The target is large ribosomal subunit protein uL11 from Nitratidesulfovibrio vulgaris: MAKKEVAKIKLQIPAGAANPSPPVGPALGQHGLNIMAFCKEFNAKTMEQKGMITPVVITVYADRSFSFITKTPPASVLLIKAAKLEKGSGEPNRNKVGSVTMAQVEEIAALKMPDLTAKDLEAAKRNILGTARSMGIEVK

The starting design is a 67-residue minibinder: QSLEEIVREREWESPELEQIADREARSLQRAIDRARAAGDDALVRRIRDNFIEMIEFMREEGRRRAQ

Structure prediction before any mutation:
Amino acid sequence: MAKKEVAKIKLQIPAGAANPSPPVGPALGQHGLNIMAFCKEFNAKTMEQKGMITPVVITVYADRSFSFITKTPPASVLLIKAAKLEKGSGEPNRNKVGSVTMAQVEEIAALKMPDLTAKDLEAAKRNILGTARSMGIEVK
Amino acid sequence: QSLEEIVREREWESPELEQIADREARSLQRAIDRARAAGDDALVRRIRDNFIEMIEFMREEGRRRAQ
């Protein structure tokens, strides 16, 4: 359990699509890690989220082993997809640029709960609602 | 054998792929130089092997896309 951490690697990798090409290969390769092992584990973990860019934090240990955690996309990205927009509004107080339903907000909140410090779904929903408001996205 | 020589010894489906591989070779060669200065021959070998794995994947992917 008490392996010594020697580095962290932060990447953005398409879910289910990690491969030895840059940026994955060089980032891991400079530390002597087993690149194919990482790709297989990452792809297996993220296969159900295909189509999303997945932030990952890889911890490198002194014995050249690794562990990693993945995060869901930012709430802003999920809201843009739910509202079918390319990006949010620069002036949310003047004009709404799109809308989502409360059901969509709840779904996003549930998906984001592991990444949020929220203690329950209601707190997570409030976080998502705040993000929607700041982007000019109306909640119906 | 330098990583840049390894890139030059291969055929590439496009100049763009070779250019990318060459850029990564220069970057990873610096990592090899640091490992060699530290006397870590095992790490030097692993970085080189990892680089070869990467470029062979890039070459195969290039050929696949050219179909």

The site on the target runs from a loop (Asn19 to Pro22) through a helix bearing Pro26, Gly29 and Gln30, then around a turn (Gly32, Leu33) into a helix bearing Ile35 and Met36. A strand contributes Arg64. The binder faces this surface mainly with helices 2 and 3. All structures and outcomes here are computed, and none has been measured experimentally. Each trial mutates the incumbent, the best design so far.

## Trial 1: I47Y

What happens when Ile47, in binder helix 3, becomes tyrosine?

Prediction: I47Y scores far below the starting design. The isoleucine rests against target Gln30, whereas the mutant cannot be placed on the target with confidence. The ring may be too large, though there are no reliable contacts to confirm it.

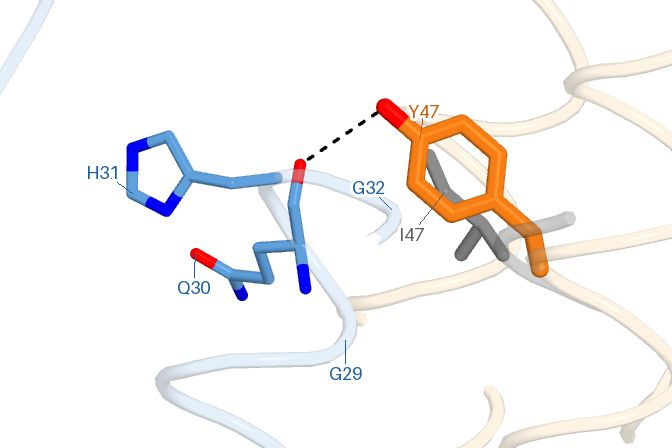
I47Y beside target Gly29, Gln30, His31 and Gly32, with the old side chain gray, the new one orange and target residues blue. In every panel, a dashed line is a polar contact in that particular model; the discussion ignores those that don't recur across predictions.

## Trial 2: E53W

How does tryptophan fare in place of Glu53 in binder helix 3?

Prediction: The calculation strongly disfavors E53W. Glutamate touches target Met36, and tryptophan reaches Pro20 and Ile35 as well. However, binder Leu43 leaves target Arg64, and binder Arg46 loses its hydrogen bond to the target Gly32 backbone. The bulky ring may shift the helix.

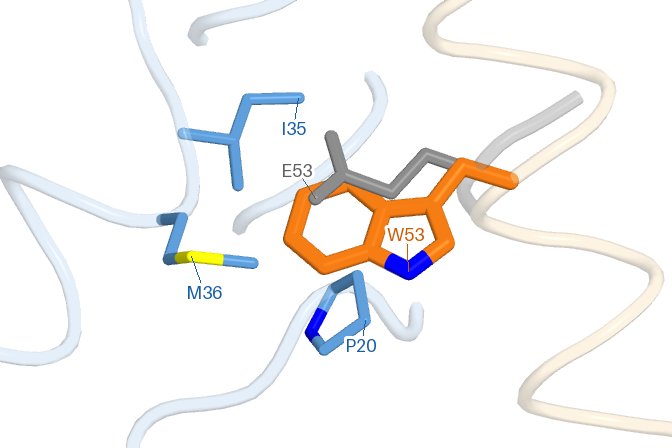
E53W with target Pro20, Ile35 and Met36.

## Trial 3: N50Y

What follows from replacing Asn50, in binder helix 3, with tyrosine?

Prediction: N50Y comes out far behind. Asparagine sits against target Gly29 and Ile35 and hydrogen-bonds to the Leu33 backbone. Tyrosine yields no dependable binding arrangement, perhaps because there is little room so near the target's main chain.

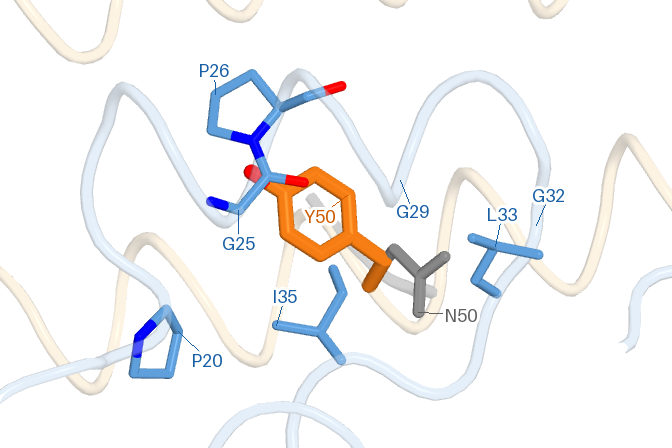
N50Y among target Pro20, Gly25, Pro26, Gly29, Gly32, Leu33 and Ile35.

## Trial 4: E53M

How does methionine compare with the binder's Glu53?

Prediction: E53M is predicted to improve binding and joins the incumbent. Methionine keeps the contact with target Met36 and adds Ile35, although binder Met54 loses target Pro20. A flexible, nonpolar chain probably suits these hydrophobic neighbors better than a charged one.

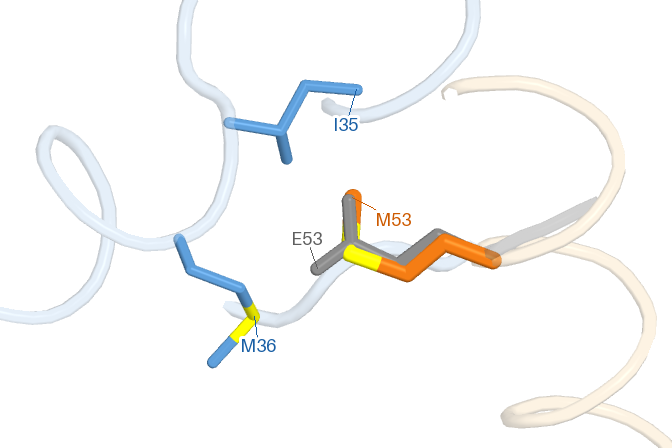
E53M with target Ile35 and Met36.

## Trial 5: I47T

What does threonine do in place of the binder's Ile47?

Prediction: I47T is expected to impair binding severely. Isoleucine's contact with target Gln30 gives way to a complex too uncertain to interpret. Threonine is similarly branched but shorter and polar, so it may supply too little nonpolar surface.

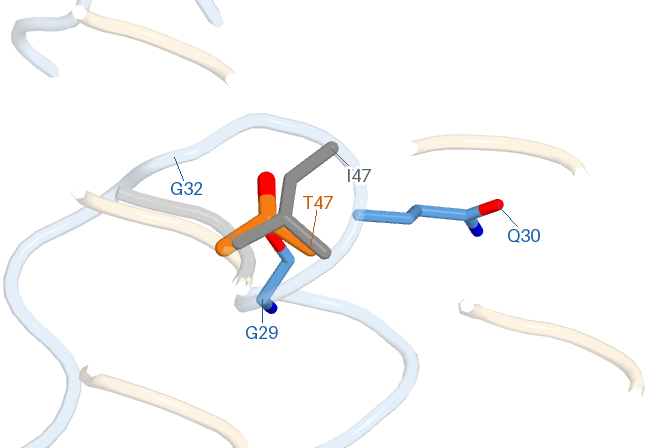
I47T near target Gly29, Gln30 and Gly32.

## Trial 6: I20S

What if Ile20, in binder helix 2, shrinks to serine?

Prediction: I20S scores below the incumbent. Either residue only grazes target Pro22. Binder Met54 and Met58 gain contact with target Ser21, while binder Arg46 loses its hydrogen bond to target Gly32. The cost may be indirect, with serine supporting the binder's own packing less well.

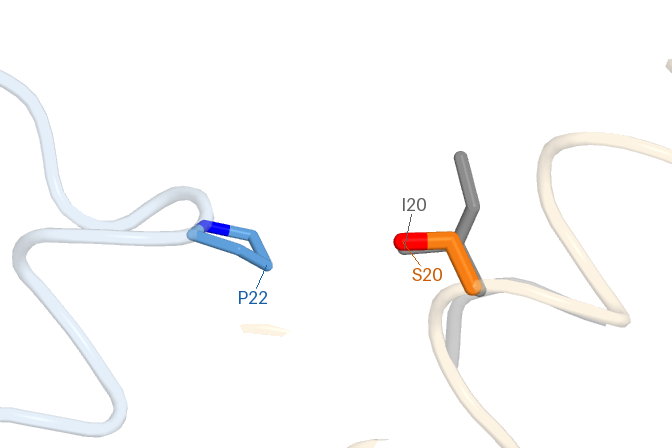
I20S beside target Pro22.

## Trial 7: R10P

How does the design respond to proline at Arg10, in a binder loop?

Prediction: R10P comes out behind. Neither residue makes lasting contact with the target, and a new contact between binder Met53 and target Pro20 does not explain the result. Proline restricts the backbone and might strain the loop.

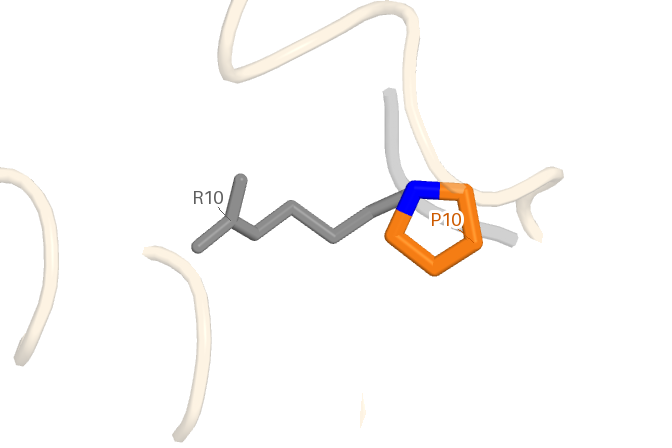
R10P, with no target residue close enough to be drawn.

## Trial 8: I20M

What is the effect of methionine at the binder's Ile20?

Prediction: I20M scores level with the incumbent, so Ile20 stays. Methionine turns a glancing contact with target Pro22 into a fuller one, and binder Met54 picks up target Ser21. Taken with the serine result, this suggests that nonpolar bulk matters more here than reaching the target.

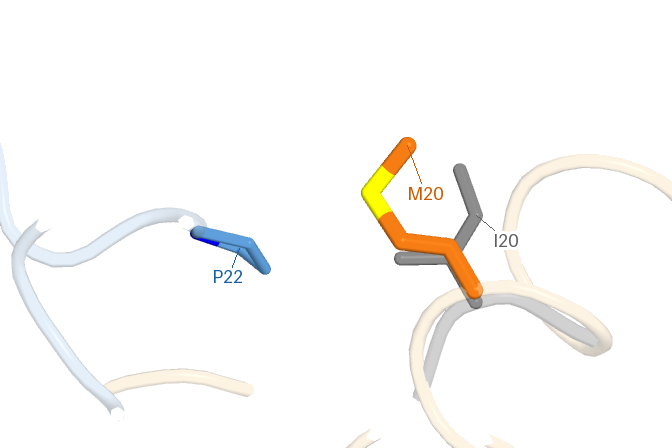
I20M beside target Pro22.

## Trial 9: L28M

Where does methionine at Leu28, in binder helix 2, leave the design?

Prediction: The calculation favors L28M, and it is carried forward. Leucine lies against target Pro26 and Gln30, whereas methionine meets Pro26 and Gly29. Binder Asn50 also gains a hydrogen bond to the target Gly29 backbone. The unbranched chain may settle more easily over glycine, where no side chain blocks its approach.

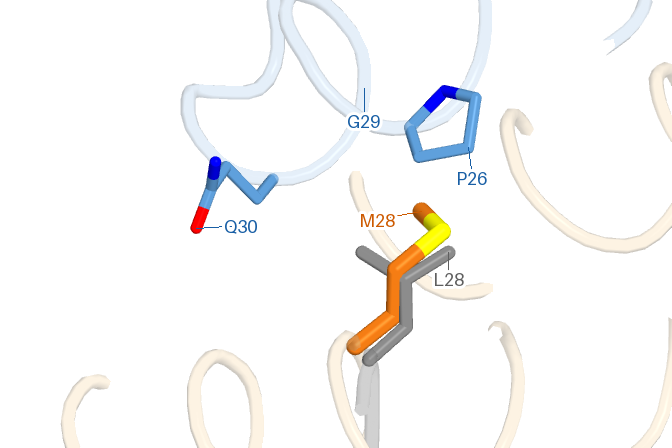
L28M with target Pro26, Gly29 and Gln30.

## Trial 10: M53L

What changes when the binder's Met53 becomes leucine?

Prediction: M53L comes out ahead and enters the incumbent. Leucine retains target Ile35 and Met36 and adds Pro20. Tryptophan reaches the same residues in trial 2, so the advantage probably lies in covering this hydrophobic patch with a compact side chain.

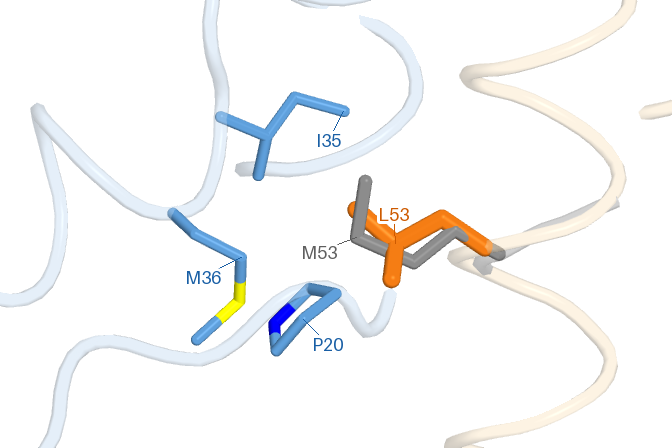
M53L with target Pro20, Ile35 and Met36.

## Trial 11: M54L

How does leucine compare with Met54 in binder helix 3?

Prediction: M54L is predicted to be harmless but no better, and Met54 stays. Leucine keeps target Pro22 and Pro26 and adds Ser21. Target Gln30 gains a hydrogen bond from binder Ser27 and contact with binder Met28, while binder Arg46 lets go of target Gly32. These changes may cancel.

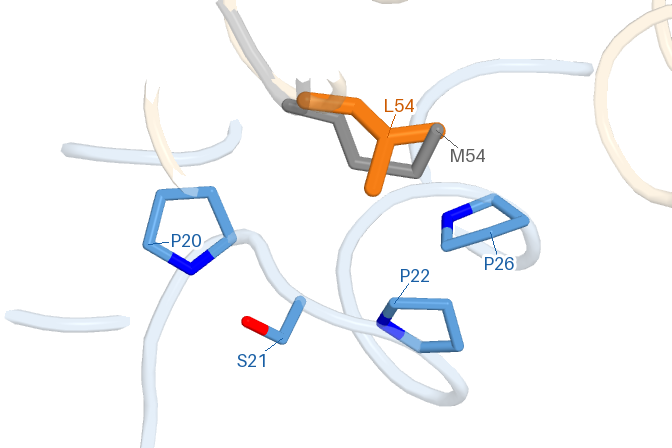
M54L near target Pro20, Ser21, Pro22 and Pro26.

## Trial 12: N50Y

With Met28 and Leu53 in the binder, what does tyrosine do at Asn50?

Prediction: N50Y scores far below the incumbent. Tyrosine keeps the hydrogen bond to target Leu33 and lies along Gly32 to Ile35, but gives up Gly29. Despite gains elsewhere, binder Arg46 loses its hydrogen bond to target Gly32, and binder Leu53 and Met58 part from target Ile35 and Pro22, respectively. The ring seems to displace its neighbors.

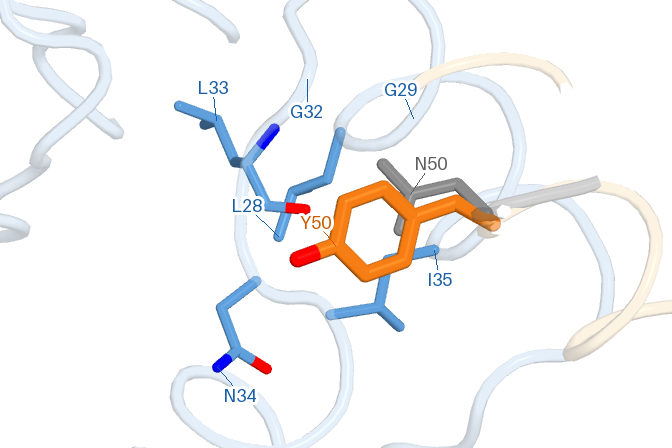
N50Y among target Leu28, Gly29, Gly32, Leu33, Asn34 and Ile35.

## Trial 13: N50S

What results from serine at the binder's Asn50?

Prediction: N50S roughly ties with the incumbent and is not kept. Serine still touches target Gly29 but loses Ile35 and the backbone hydrogen bonds. Binder Ser27 and Met28 engage target Gln30, and binder Met54 reaches target Pro20, possibly compensating. Modest size appears to matter more here than those bonds.

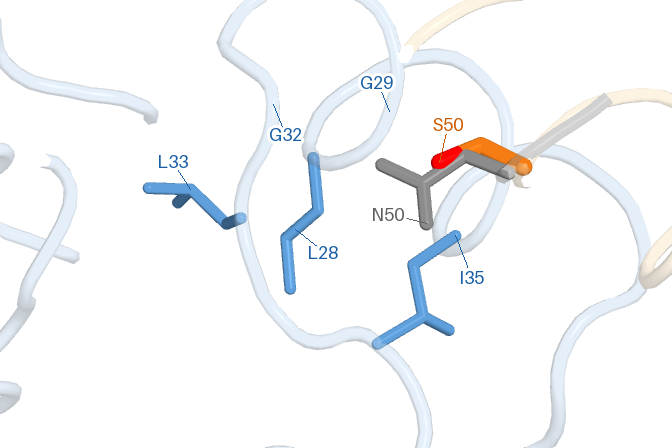
N50S among target Leu28, Gly29, Gly32, Leu33 and Ile35.

## Trial 14: R46Q

What if Arg46, in binder helix 3, becomes glutamine?

Prediction: R46Q leaves predicted binding about unchanged, so Arg46 remains. Arginine touches target Gly32 and Arg64 and bonds to the Gly32 backbone, but brings like charges together. Neutral glutamine instead hydrogen-bonds to target Arg64. That bond and the relief from repulsion plausibly offset the lost contacts.

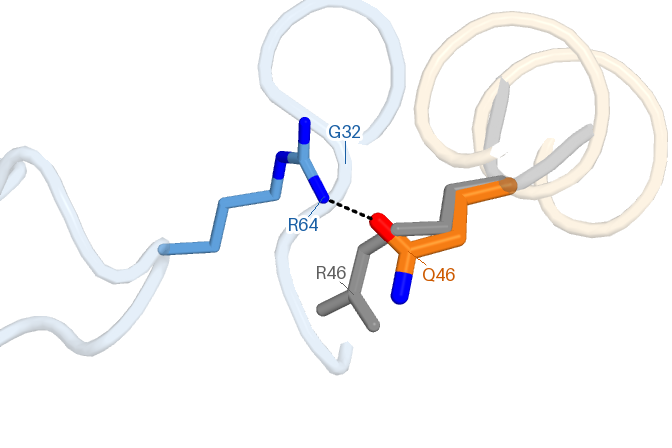
R46Q with target Gly32 and Arg64.

## Trial 15: I47T

How does threonine at Ile47 fare now that the binder carries Met28 and Leu53?

Prediction: I47T is disfavored by the calculation. Where isoleucine presses against target Gln30, threonine only brushes Gly29 and Gln30. Target Arg64 loses its salt bridge with binder Asp40 and its contact with binder Leu43, and binder Arg46 no longer rests on target Gly32. Isoleucine may steady this end of the interface.

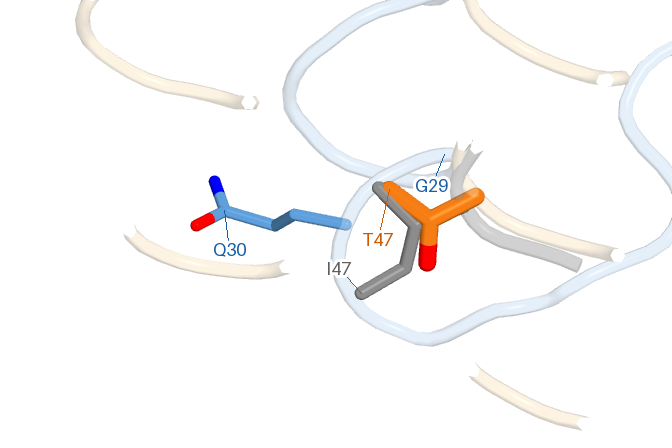
I47T beside target Gly29 and Gln30.

## Trial 16: M58Y

What does tyrosine do in place of Met58 in binder helix 3?

Prediction: M58Y comes out about even, and the incumbent stands. The ring keeps target Pro22 and adds Ser21, while binder Met54 gains target Gly25 and Ile35. Binder Met28 trades target Pro26 for Gln30, binder Glu24 leaves target Pro22, and the salt bridge to target Arg64 breaks. Contact seems to be merely redistributed.

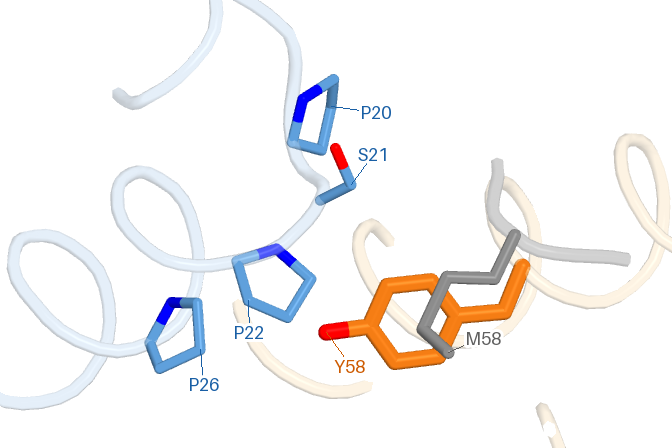
M58Y near target Pro20, Ser21, Pro22 and Pro26.

## Trial 17: A31N

What is the effect of asparagine at Ala31 in binder helix 2?

Prediction: A31N is predicted to be harmful. Both residues touch target Gln30, and asparagine adds a hydrogen bond to it, while binder Arg46 loses its packing against target Arg64. The bond may not repay the cost of fitting a larger polar group and stripping away its water.

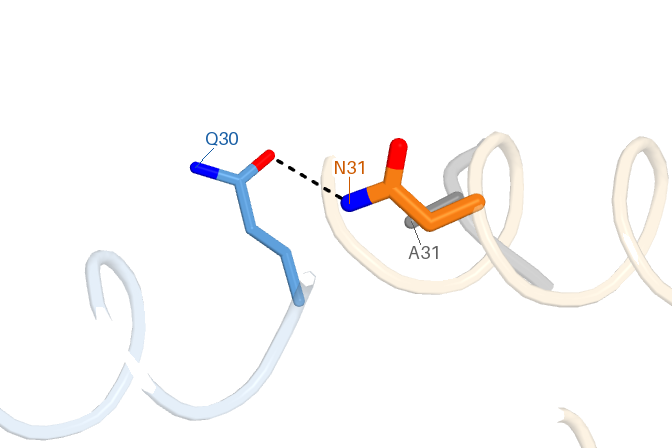
A31N beside target Gln30.

## The resulting design

The best design carries L28M/E53L and comes out far ahead of the start in the prediction: QSLEEIVREREWESPELEQIADREARSMQRAIDRARAAGDDALVRRIRDNFILMIEFMREEGRRRAQ

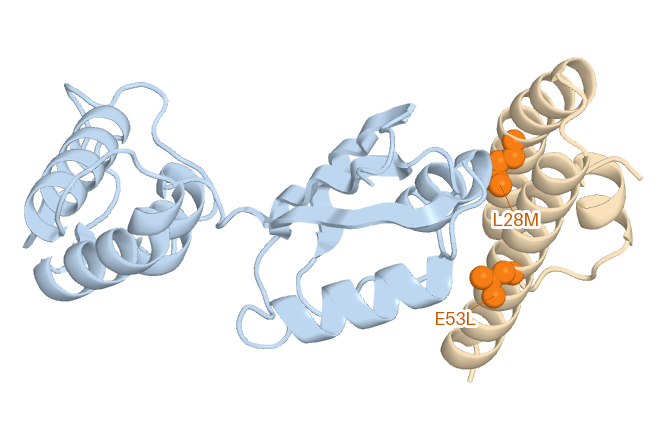
The whole final complex, with the target pale blue, the binder pale orange and the side chains changed by L28M/E53L as orange spheres.

In this confidently modelled interface, the predictions favor medium-sized nonpolar side chains on the binder: leucine at 53 against target Pro20, Ile35 and Met36, methionine at 28 over target Pro26 and Gly29, and isoleucine at 47 against target Gln30. They also favor compact residues nearby, with asparagine or serine at binder position 50 and alanine over asparagine at 31.

Binder Glu24, Met54, Phe57 and Met58 cover the target's proline-rich stretch, while binder Asp40, Leu43 and Arg46 meet target Arg64. Leucine at 54, tyrosine at 58 and glutamine at 46 are each tolerated, and the other positions in these groups are untested.

For predicted binding, the changes to avoid in the binder are large aromatic rings at 47, 50 and 53, small polar replacements for Ile20 and Ile47, and proline at 10. The calculation appears to favor side chains that fit without unseating their neighbors over those that simply touch more of the target.